Mutating a minibinder against a YbaK domain protein

The chemical problem at this site was how to hold a surface made largely of loops, where polar backbone groups lie among nonpolar side chains and scattered charges. Any polar group that a binder covers there loses its water and needs a new partner. The target was a YbaK/aminoacyl-tRNA synthetase-associated domain-containing protein from Lactobacillaceae, and the binder was a helical miniprotein of 92 residues. All structures and binding effects were predicted by computer, and none was measured.

Target sequence: MSLENVRSFFKQYQLENRIHVFDESTATVAEAAAVLEVKPEQIAKTLAFSLKERPIVIVTEGTAKISNPKYKAAFKQRAHMVKADELEDLIGHPLGGVCPFALKPAVDVYLDESLKKHDVIYPAAGTANAAVKLTVAELEKYAQPVAWVYVIKE

Starting binder: SPEAERRRRRFLELLERRLRRQAGMPQTPEQLEEFADAIAALAEREGQSPELVAEFVRANAREIGYSPEVAEELLRRFLRRWGRRAARRAAQ

Predicted complex (target, then binder):
């Protein structure tokens, strides 16, 4: 199960206590912010795209929106989002649970500069009712991104 | 050349990041097979030799968190997957 994979991933670092599972949905930014009682900007949303050669994820702050021109400049191709029914097979997580941890091995991770405005952020944790509490430095350390990018609208 | 050295260094950085991300995952035969294929795809995409991959894994896997047994099993699967990809290219 995707949540159990995320738990196992963080267990090796003795950080599984950072994962919180709720009785309520945290599948959207608004739902997660409400449940966690934080600002939507502190939610780290993870968007999945298909590149010609591989799937990728881009992590942004919750209120940020992808700029197609900046995305094209960074990746040299137009954005093609992974369909909801392909997420688990390509990325390793269901809709509402996509995060940059415990991913399928082919997936590359990118972090958007929008995250740097915050110290503490809350990515999903592999299911639509779980989140993990991390600093941005911890996110970078454990997600092991290929690069930082700037692909959001101003 | 300086550009070839830059590509090699970037490839090794990407390989290391993948190894570190996968070190905390269960190491079942199925997961090792998927990972080996992903490494073979990366090496093919970046134009890097299987020998470079083997050298890097053997030199670094223990420090990253792999037992010698898992590291060699990963390499065995990687070499097989890389060979299959090479055969498909030759047939096209």
């Amino acid at each position: 199960m995707s949540l159990e994979n995320v738990r196992s991933f963080f267990k090796q670092y003795q950080l599984e206590n950072r994962i919180h599972v709720f009785d309520e949905s945290t599948a959207t930014v608004a739902e997660a912010a409400a449940v966690l009682e934080v600002k939507p900007e502190q939610i780290a949303k993870t968007l999945a795209f298909s590149l010609k050669e591989r799937p990728i994820v881009i992590v942004t702050e919750g209120t940020a929106k992808i700029s197609n021109p900046k995305y094209k400049a960074a990746f040299k191709q137009r954005a093609h989002m992974v369909k909801a029914d392909e997420l688990e097979d390509l990325i390793g997580h269901p809709l509402g649970g996509v995060c940059p941890f415990a991913l399928k091995p082919a997936v590359d991770v990118y972090l958007d500069e929008s995250l740097k405005k915050h110290d503490v952020i809350y990515p999903a944790a592999g299911t639509a009712n779980a989140a993990v509490k991390l600093t941005v430095a911890e996110l970078e350390k454990y997600a092991q991104p290929v690069a930082w990018v700037y692909v959001i609208k101003e | 050349s300086p550009e070839a050295e830059r590509r090699r260094r970037r490839f090794l950085e990407l390989l290391e990041r993948r190894l570190r991300r996968q070190a905390g995952m269960p190491q079942t035969p199925e997961q090792l097979e998927e990972f080996a294929d992903a490494i073979a795809a990366l090496a093919e995409r970046e134009g890097q030799s299987p020998e470079l991959v083997a050298e890097f894994v053997r030199a670094n896997a223990r420090e990253i968190g792999y037992s010698p047994e898992v590291a060699e099993e990963l390499l065995r699967r990687f070499l097989r997957r890389w060979g299959r990809r090479a055969a498909r290219r030759a047939a096209q």

The site comprised the target's loop from Ala102 to Val107, the adjoining Asp108, the stretch from Tyr142 to Val146, and a helix bearing Phe9, Gln12 and Tyr13. The binder faced it with its first two helices. Each round mutated the best design so far, called the parent, and was compared with it.

Round 1 made E13R and R17N in the binder's first helix. Glu13 had no stable contact, while Arg17 hydrogen-bonded to the backbone of the target's Pro145. Predicted target engagement was greatly improved, and this variant became the parent. Arg13 and Asn17 both rested against the target's Gln144, and Asn17 hydrogen-bonded to the backbone of Tyr142. The binder also shifted: its Arg18 moved from the target's Ala106 to Pro105, and its Arg20 left Gln144 and bonded through its backbone to Gln12. A short amide at position 17 may have allowed a snugger fit, but the two mutations could not be credited separately.

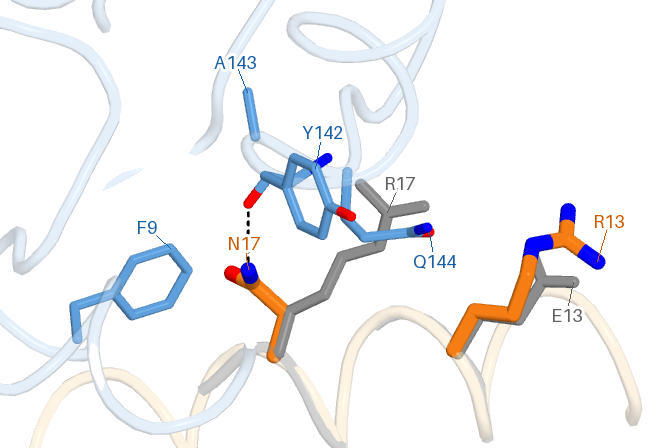
R17N and E13R near the target's Phe9, Tyr142, Ala143 and Gln144, with the old binder laid onto the new pose, old side chains in gray, new ones in orange and target residues in blue. Throughout, dashed lines are the polar contacts of just the one model drawn; the description keeps to bonds found in a majority of the models.

Round 2 combined R21Q in the first helix with E34D in the second. In the parent, Arg21 lay against the target's Ala102 and Leu103 and hydrogen-bonded to the backbone of Lys104 and Val107, while Glu34 leaned on Pro105. The predicted verdict was a severely impaired binder, so the parent stayed. Gln21 reached the target's Phe9 and the backbone of Ala102 instead, Asp34 only grazed Pro105, and the binder's Arg18 stopped resting on that proline. Both side chains had become shorter, which probably loosened the hold on the loop.

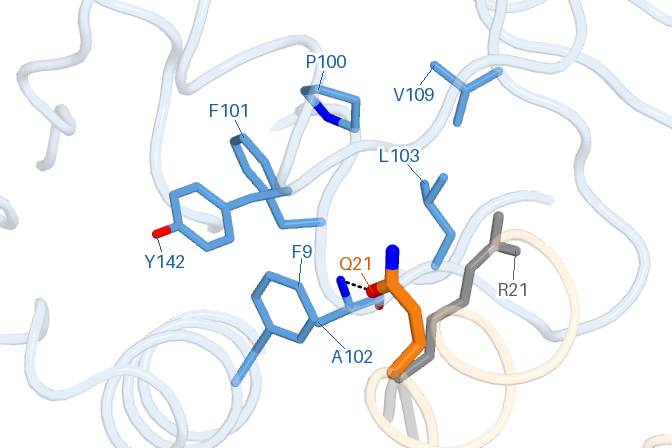
R21Q among the target's Phe9, Ala102, Leu103 and neighboring residues.

Round 3 paired A23T in the first helix with A38M in the second. Ala23 only brushed the target's Ser8 and Gln12, whereas Ala38 sat against Pro105 and Ala106. With these mutations, the binder was predicted to rank far below the parent, and they were dropped. Thr23 gained a hydrogen bond to the target's Gln12, and Met38 kept the alanine's partners, but the binder's Gln22, Met25 and Glu34 lost contacts with Leu103, Asn5 and Pro105, respectively. Added bulk at either position may have nudged the helices off the surface.

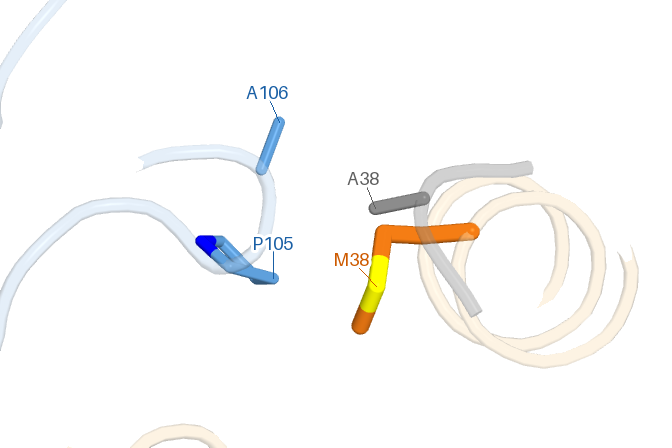
A38M beside the target's Pro105 and Ala106.

Round 4 reversed a charge in the second helix with E34K, replacing the glutamate that leaned on the target's Pro105. Per the model, this probably raised affinity, and the variant became the parent. Lys34 made no lasting contact with the target, so the contacts did not explain the gain. The result did suggest that touching the proline from this position was dispensable.

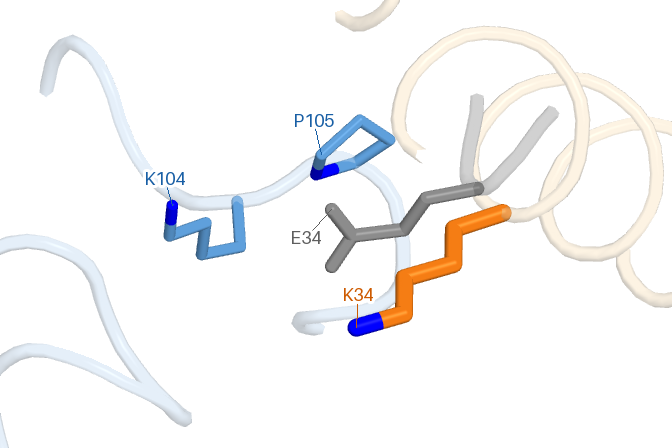
E34K near the target's Lys104 and Pro105.

Round 5 introduced G24P in the first helix, where Gly24 had no stable target contact in the parent. Predicted engagement was sharply reduced, and the glycine was retained. The variant could not be placed on the target with confidence. Proline lacks a backbone NH and restricts the chain's geometry, so it may have distorted the end of the helix carrying much of the interface.

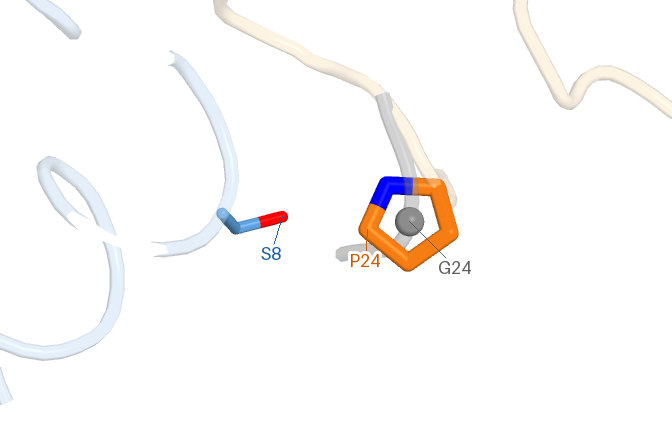
G24P near the target's Ser8, with the variant laid onto the earlier design's pose.

Round 6 put aromatic rings into the first helix with L14F and R21F. Leu14 nestled against the target's Gln144 and Val146, and Arg21 held the loop from Ala102 to Val107. The model's verdict was a badly impaired binder, which was set aside. No reliable binding pose emerged. Phenylalanine cannot donate arginine's hydrogen bonds to backbone carbonyls, a plausible cause, although crowding at position 14 could also have contributed.

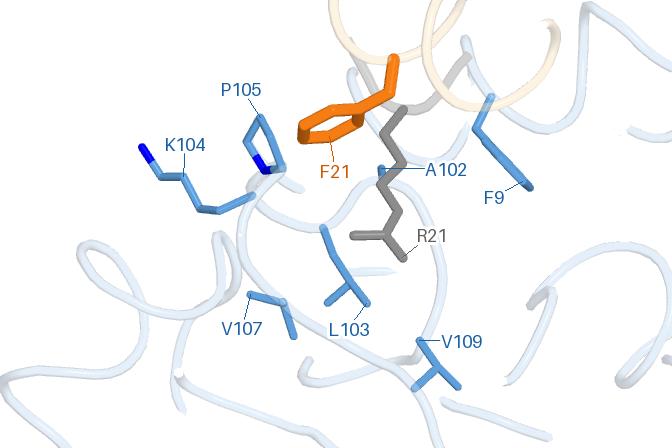
R21F with the target's Phe9, Ala102, Leu103, Lys104, Pro105, Val107 and Val109.

Round 7 replaced adjacent arginines with R20M and R21K. Arg20 lay across the target's Phe9, Gln12 and Tyr13 and hydrogen-bonded to Gln12 through both side chain and backbone, while Arg21 bridged the backbone of Lys104 and Val107. The variant's computed rank was far below that of the parent, which was kept. Its position on the target was again uncertain. Methionine preserves much of arginine's length and lysine its charge, but neither has the flat guanidinium group with its several hydrogen-bond donors, which may have been needed at one or both positions.

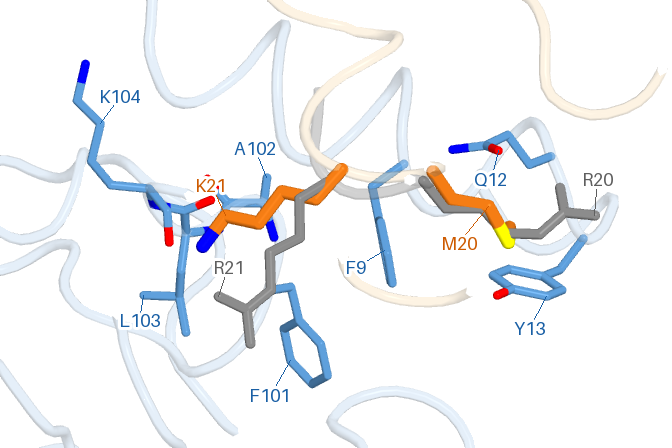
R21K and R20M near the target's Phe9, Gln12, Tyr13 and Phe101 to Lys104, with the variant laid onto the earlier design's pose.

Round 8 made Q31N and K34E in the second helix, where neither Gln31 nor Lys34 touched the target consistently. According to the model, the pair probably boosted affinity, and the variant became the parent. Glu34 formed a salt bridge with the target's Lys104 and rested on Pro105. The binder's Arg18 gained a hydrogen bond to the backbone of Val107, while its Gln22 let go of Leu103 and Pro105. The salt bridge was not a sufficient explanation, since lysine had outranked glutamate in round 4. This design differed from the round 1 variant only by Q31N, which pointed to an indirect benefit from Asn31, though that residue had no stable target contact.

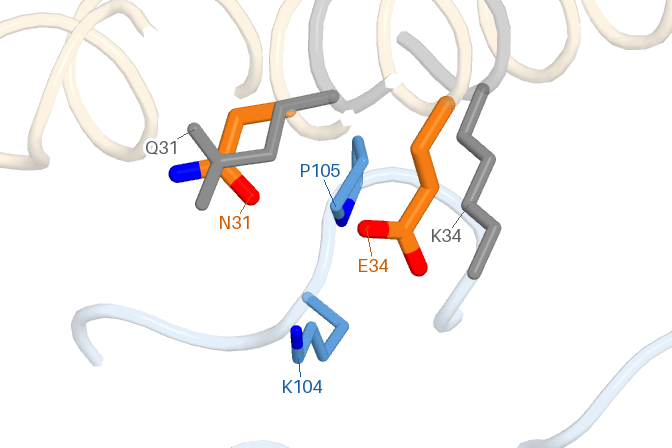
K34E and Q31N with the target's Lys104 and Pro105.

Round 9 combined R21H with I64L in the third helix. Arg21 still gripped the target's loop, and Ile64 just skimmed Gln12. Modelled engagement was much weaker than the parent's, and neither mutation was kept. His21 touched only Ala102, and Leu64 had no lasting contact. The binder also lost the hydrogen bonds from Asn17 to Tyr142 and from the Arg20 side chain to Gln12. Histidine was probably too short to span the loop backbone, although I64L was not tested separately.

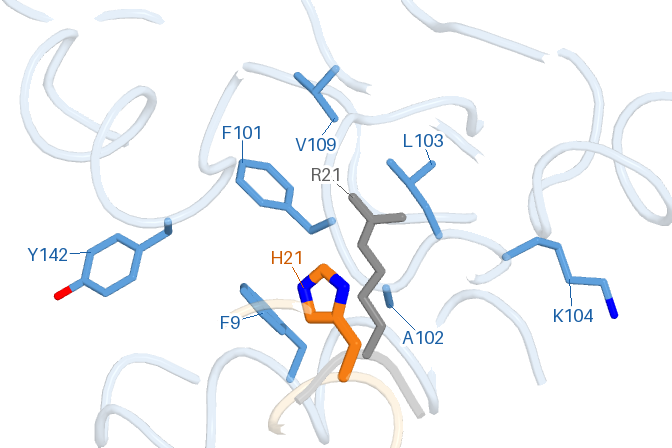
R21H among the target's Phe9, Phe101 to Lys104, Val109 and Tyr142.

Round 10 made R20V and A38Q, changing the arginine that covered the target's Phe9, Gln12 and Tyr13 and the alanine next to Pro105 and Ala106. The computed verdict was a greatly impaired binder, and the parent stood. The prediction settled on no trustworthy pose. Valine has neither arginine's reach nor its polar tip, and glutamine needs more room than alanine, so either change could have been responsible.

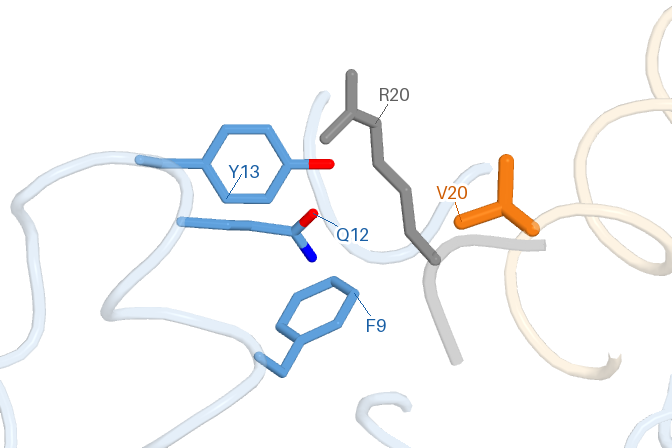
R20V facing the target's Phe9, Gln12 and Tyr13.

Round 11 tried R21Q with A38Y, altering two residues that touched the target's loop, Arg21 along Ala102 to Val107 and Ala38 at Pro105 and Ala106. With this pair, the binder was expected to rank far below the parent, and it was discarded. Tyr38 kept the alanine's partners, but the pose shifted and Gln21 turned to the target's Gln144. The binder's Asn17 lost Tyr142 and Gln144, and its Leu14 lost Val146. As in round 2, glutamine did not reproduce the arginine's bonds, and the bulky tyrosine may have added to the displacement.

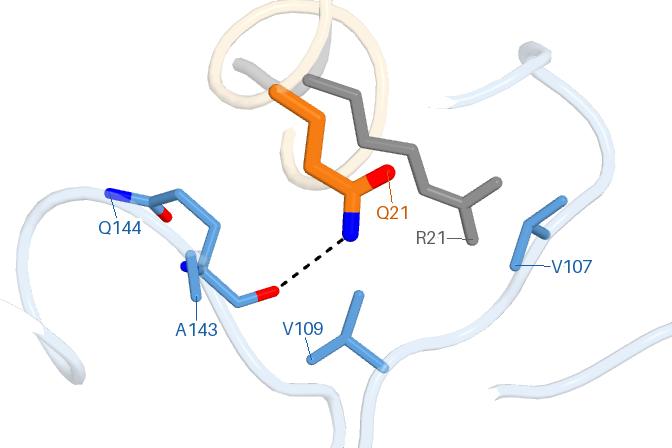
R21Q near the target's Val107, Val109, Ala143 and Gln144, with the old binder laid onto the new pose.

Round 12 made N17F alone. Asn17 hydrogen-bonded to the backbone of the target's Tyr142 and rested on Gln144. Per the model, the mutation probably lowered affinity by a large margin, so the asparagine stayed. Phe17 scarcely reached Gln144, and the neighboring Arg18 lost its hold on the target's Pro105 and Val107. The ring could not replace the amide's hydrogen bond and seemed to disturb the seating of the helix.

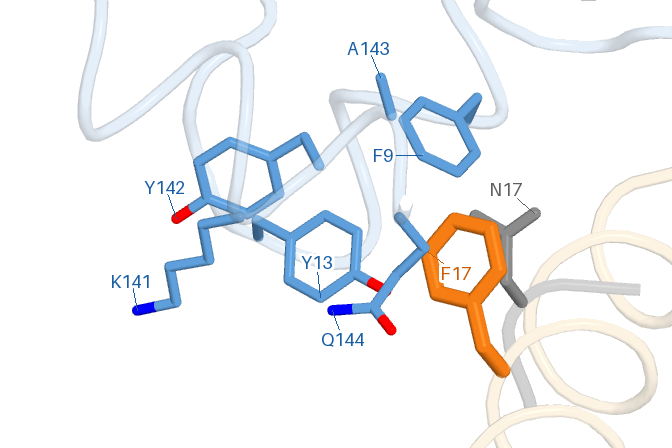
N17F with the target's Phe9, Tyr13 and Lys141 to Gln144.

Round 13 combined N17L and A38W, replacing the amide bonded to the target's Tyr142 and the methyl group against Pro105 and Ala106. Predicted engagement fell steeply, and the parent was unchanged. Leu17 made only glancing contact with Gln144, while Trp38 stayed on Pro105 and Ala106. The binder's Gln22 and Met25 gained loop contacts, but Leu14, Arg18 and Arg20 each lost an interaction. Leucine is close to asparagine in size, which hinted that polarity mattered at position 17, though the tryptophan confounded the comparison.

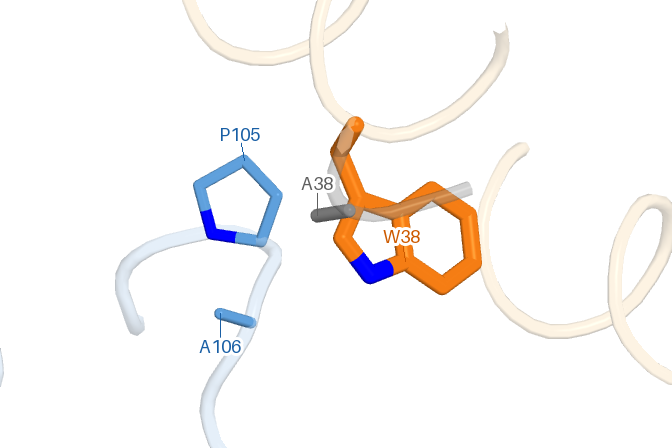
A38W beside the target's Pro105 and Ala106.

Round 14 made R18Y in the first helix. Arg18 lay on the target's Pro105, hydrogen-bonded to the backbone of Pro105 and Val107, and formed a salt bridge with Asp108. The predicted verdict was a much poorer binder, and the arginine was kept. Tyr18 rested only on Ala106, and the binder's Leu14 came away from Val146. A neutral ring apparently could not serve both the backbone carbonyls and the nearby carboxylate.

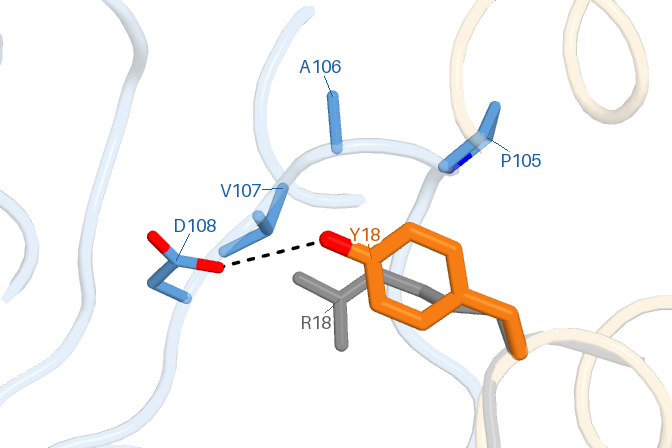
R18Y with the target's Pro105, Ala106, Val107 and Asp108.

Round 15 made A38V, a small enlargement of the residue seated on the target's Pro105 and Ala106. In the prediction, the binder likely ranked below the parent, which again stayed. Val38 touched only Ala106. Other binder residues picked up contacts with Pro105, but Arg18 lost its bond to Val107 and Glu34 its salt bridge to Lys104. As the only isolated change at position 38, this suggested that even a little extra bulk fitted poorly, in line with the paired trials of larger residues.

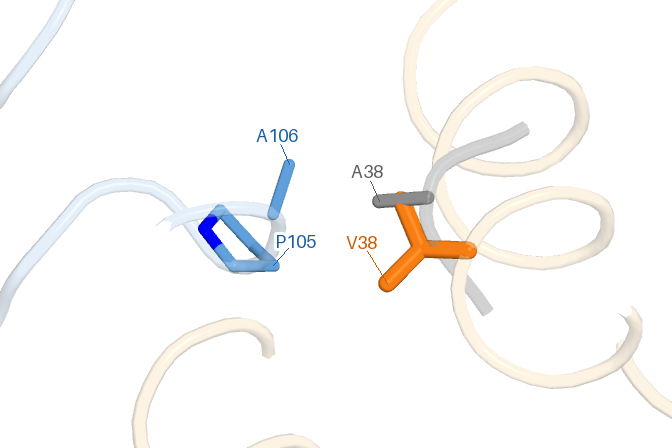
A38V beside the target's Pro105 and Ala106.

Round 16 reversed a charge with R20E, at the arginine lying across the target's Phe9, Gln12 and Tyr13. The model indicated a large drop in affinity, and the mutation was not adopted. Glu20 kept the backbone hydrogen bond to Gln12 and added a bond to Gln144, but no longer covered the aromatic residues. The binder's Leu14, Asn17 and Arg18 also lost contacts. Aromatic faces generally suit a guanidinium group better than a carboxylate, and losing that fit probably unsettled the helix.

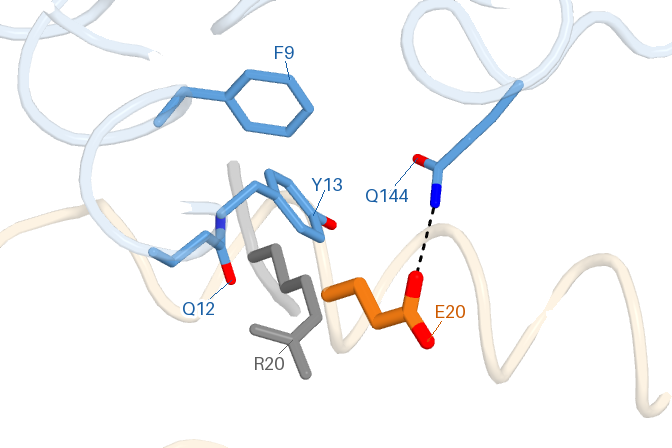
R20E near the target's Phe9, Gln12, Tyr13 and Gln144.

The best design overall came from round 8 and carried E13R, R17N and Q31N, with position 34 back at its original glutamate. It was predicted to bind far better than the starting design, and its interface was modelled with confidence.

Final binder: SPEAERRRRRFLRLLENRLRRQAGMPQTPENLEEFADAIAALAEREGQSPELVAEFVRANAREIGYSPEVAEELLRRFLRRWGRRAARRAAQ

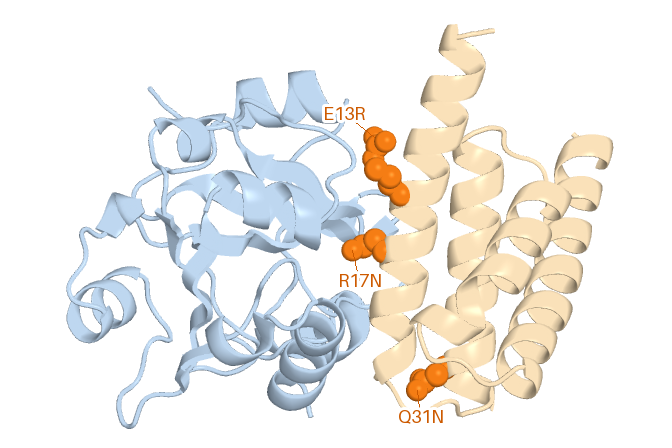
The whole final complex, with the target in pale blue, the binder in pale orange and the side chains that differ from the start as orange spheres.

For this target, the predictions favored a first helix that supplied hydrogen-bond partners to exposed backbone. They favored arginine at binder position 18 for the target's Pro105, Val107 and Asp108, at 20 for Phe9, Gln12 and Tyr13, and at 21 for the loop from Ala102 to Val107, although Arg21 was only ever replaced alongside another mutation. Position 17 did best as a short polar amide bonded to the Tyr142 backbone, with Arg13 on Gln144 and Leu14 on Val146 beside it. In the second helix, the predictions favored a small alanine at 38, with Phe35 joining it on Pro105, and asparagine at 31, while position 34 tolerated either charge. They argued against replacing the three central arginines, putting a hydrophobic residue at 17, adding bulk at 38 or placing proline at 24.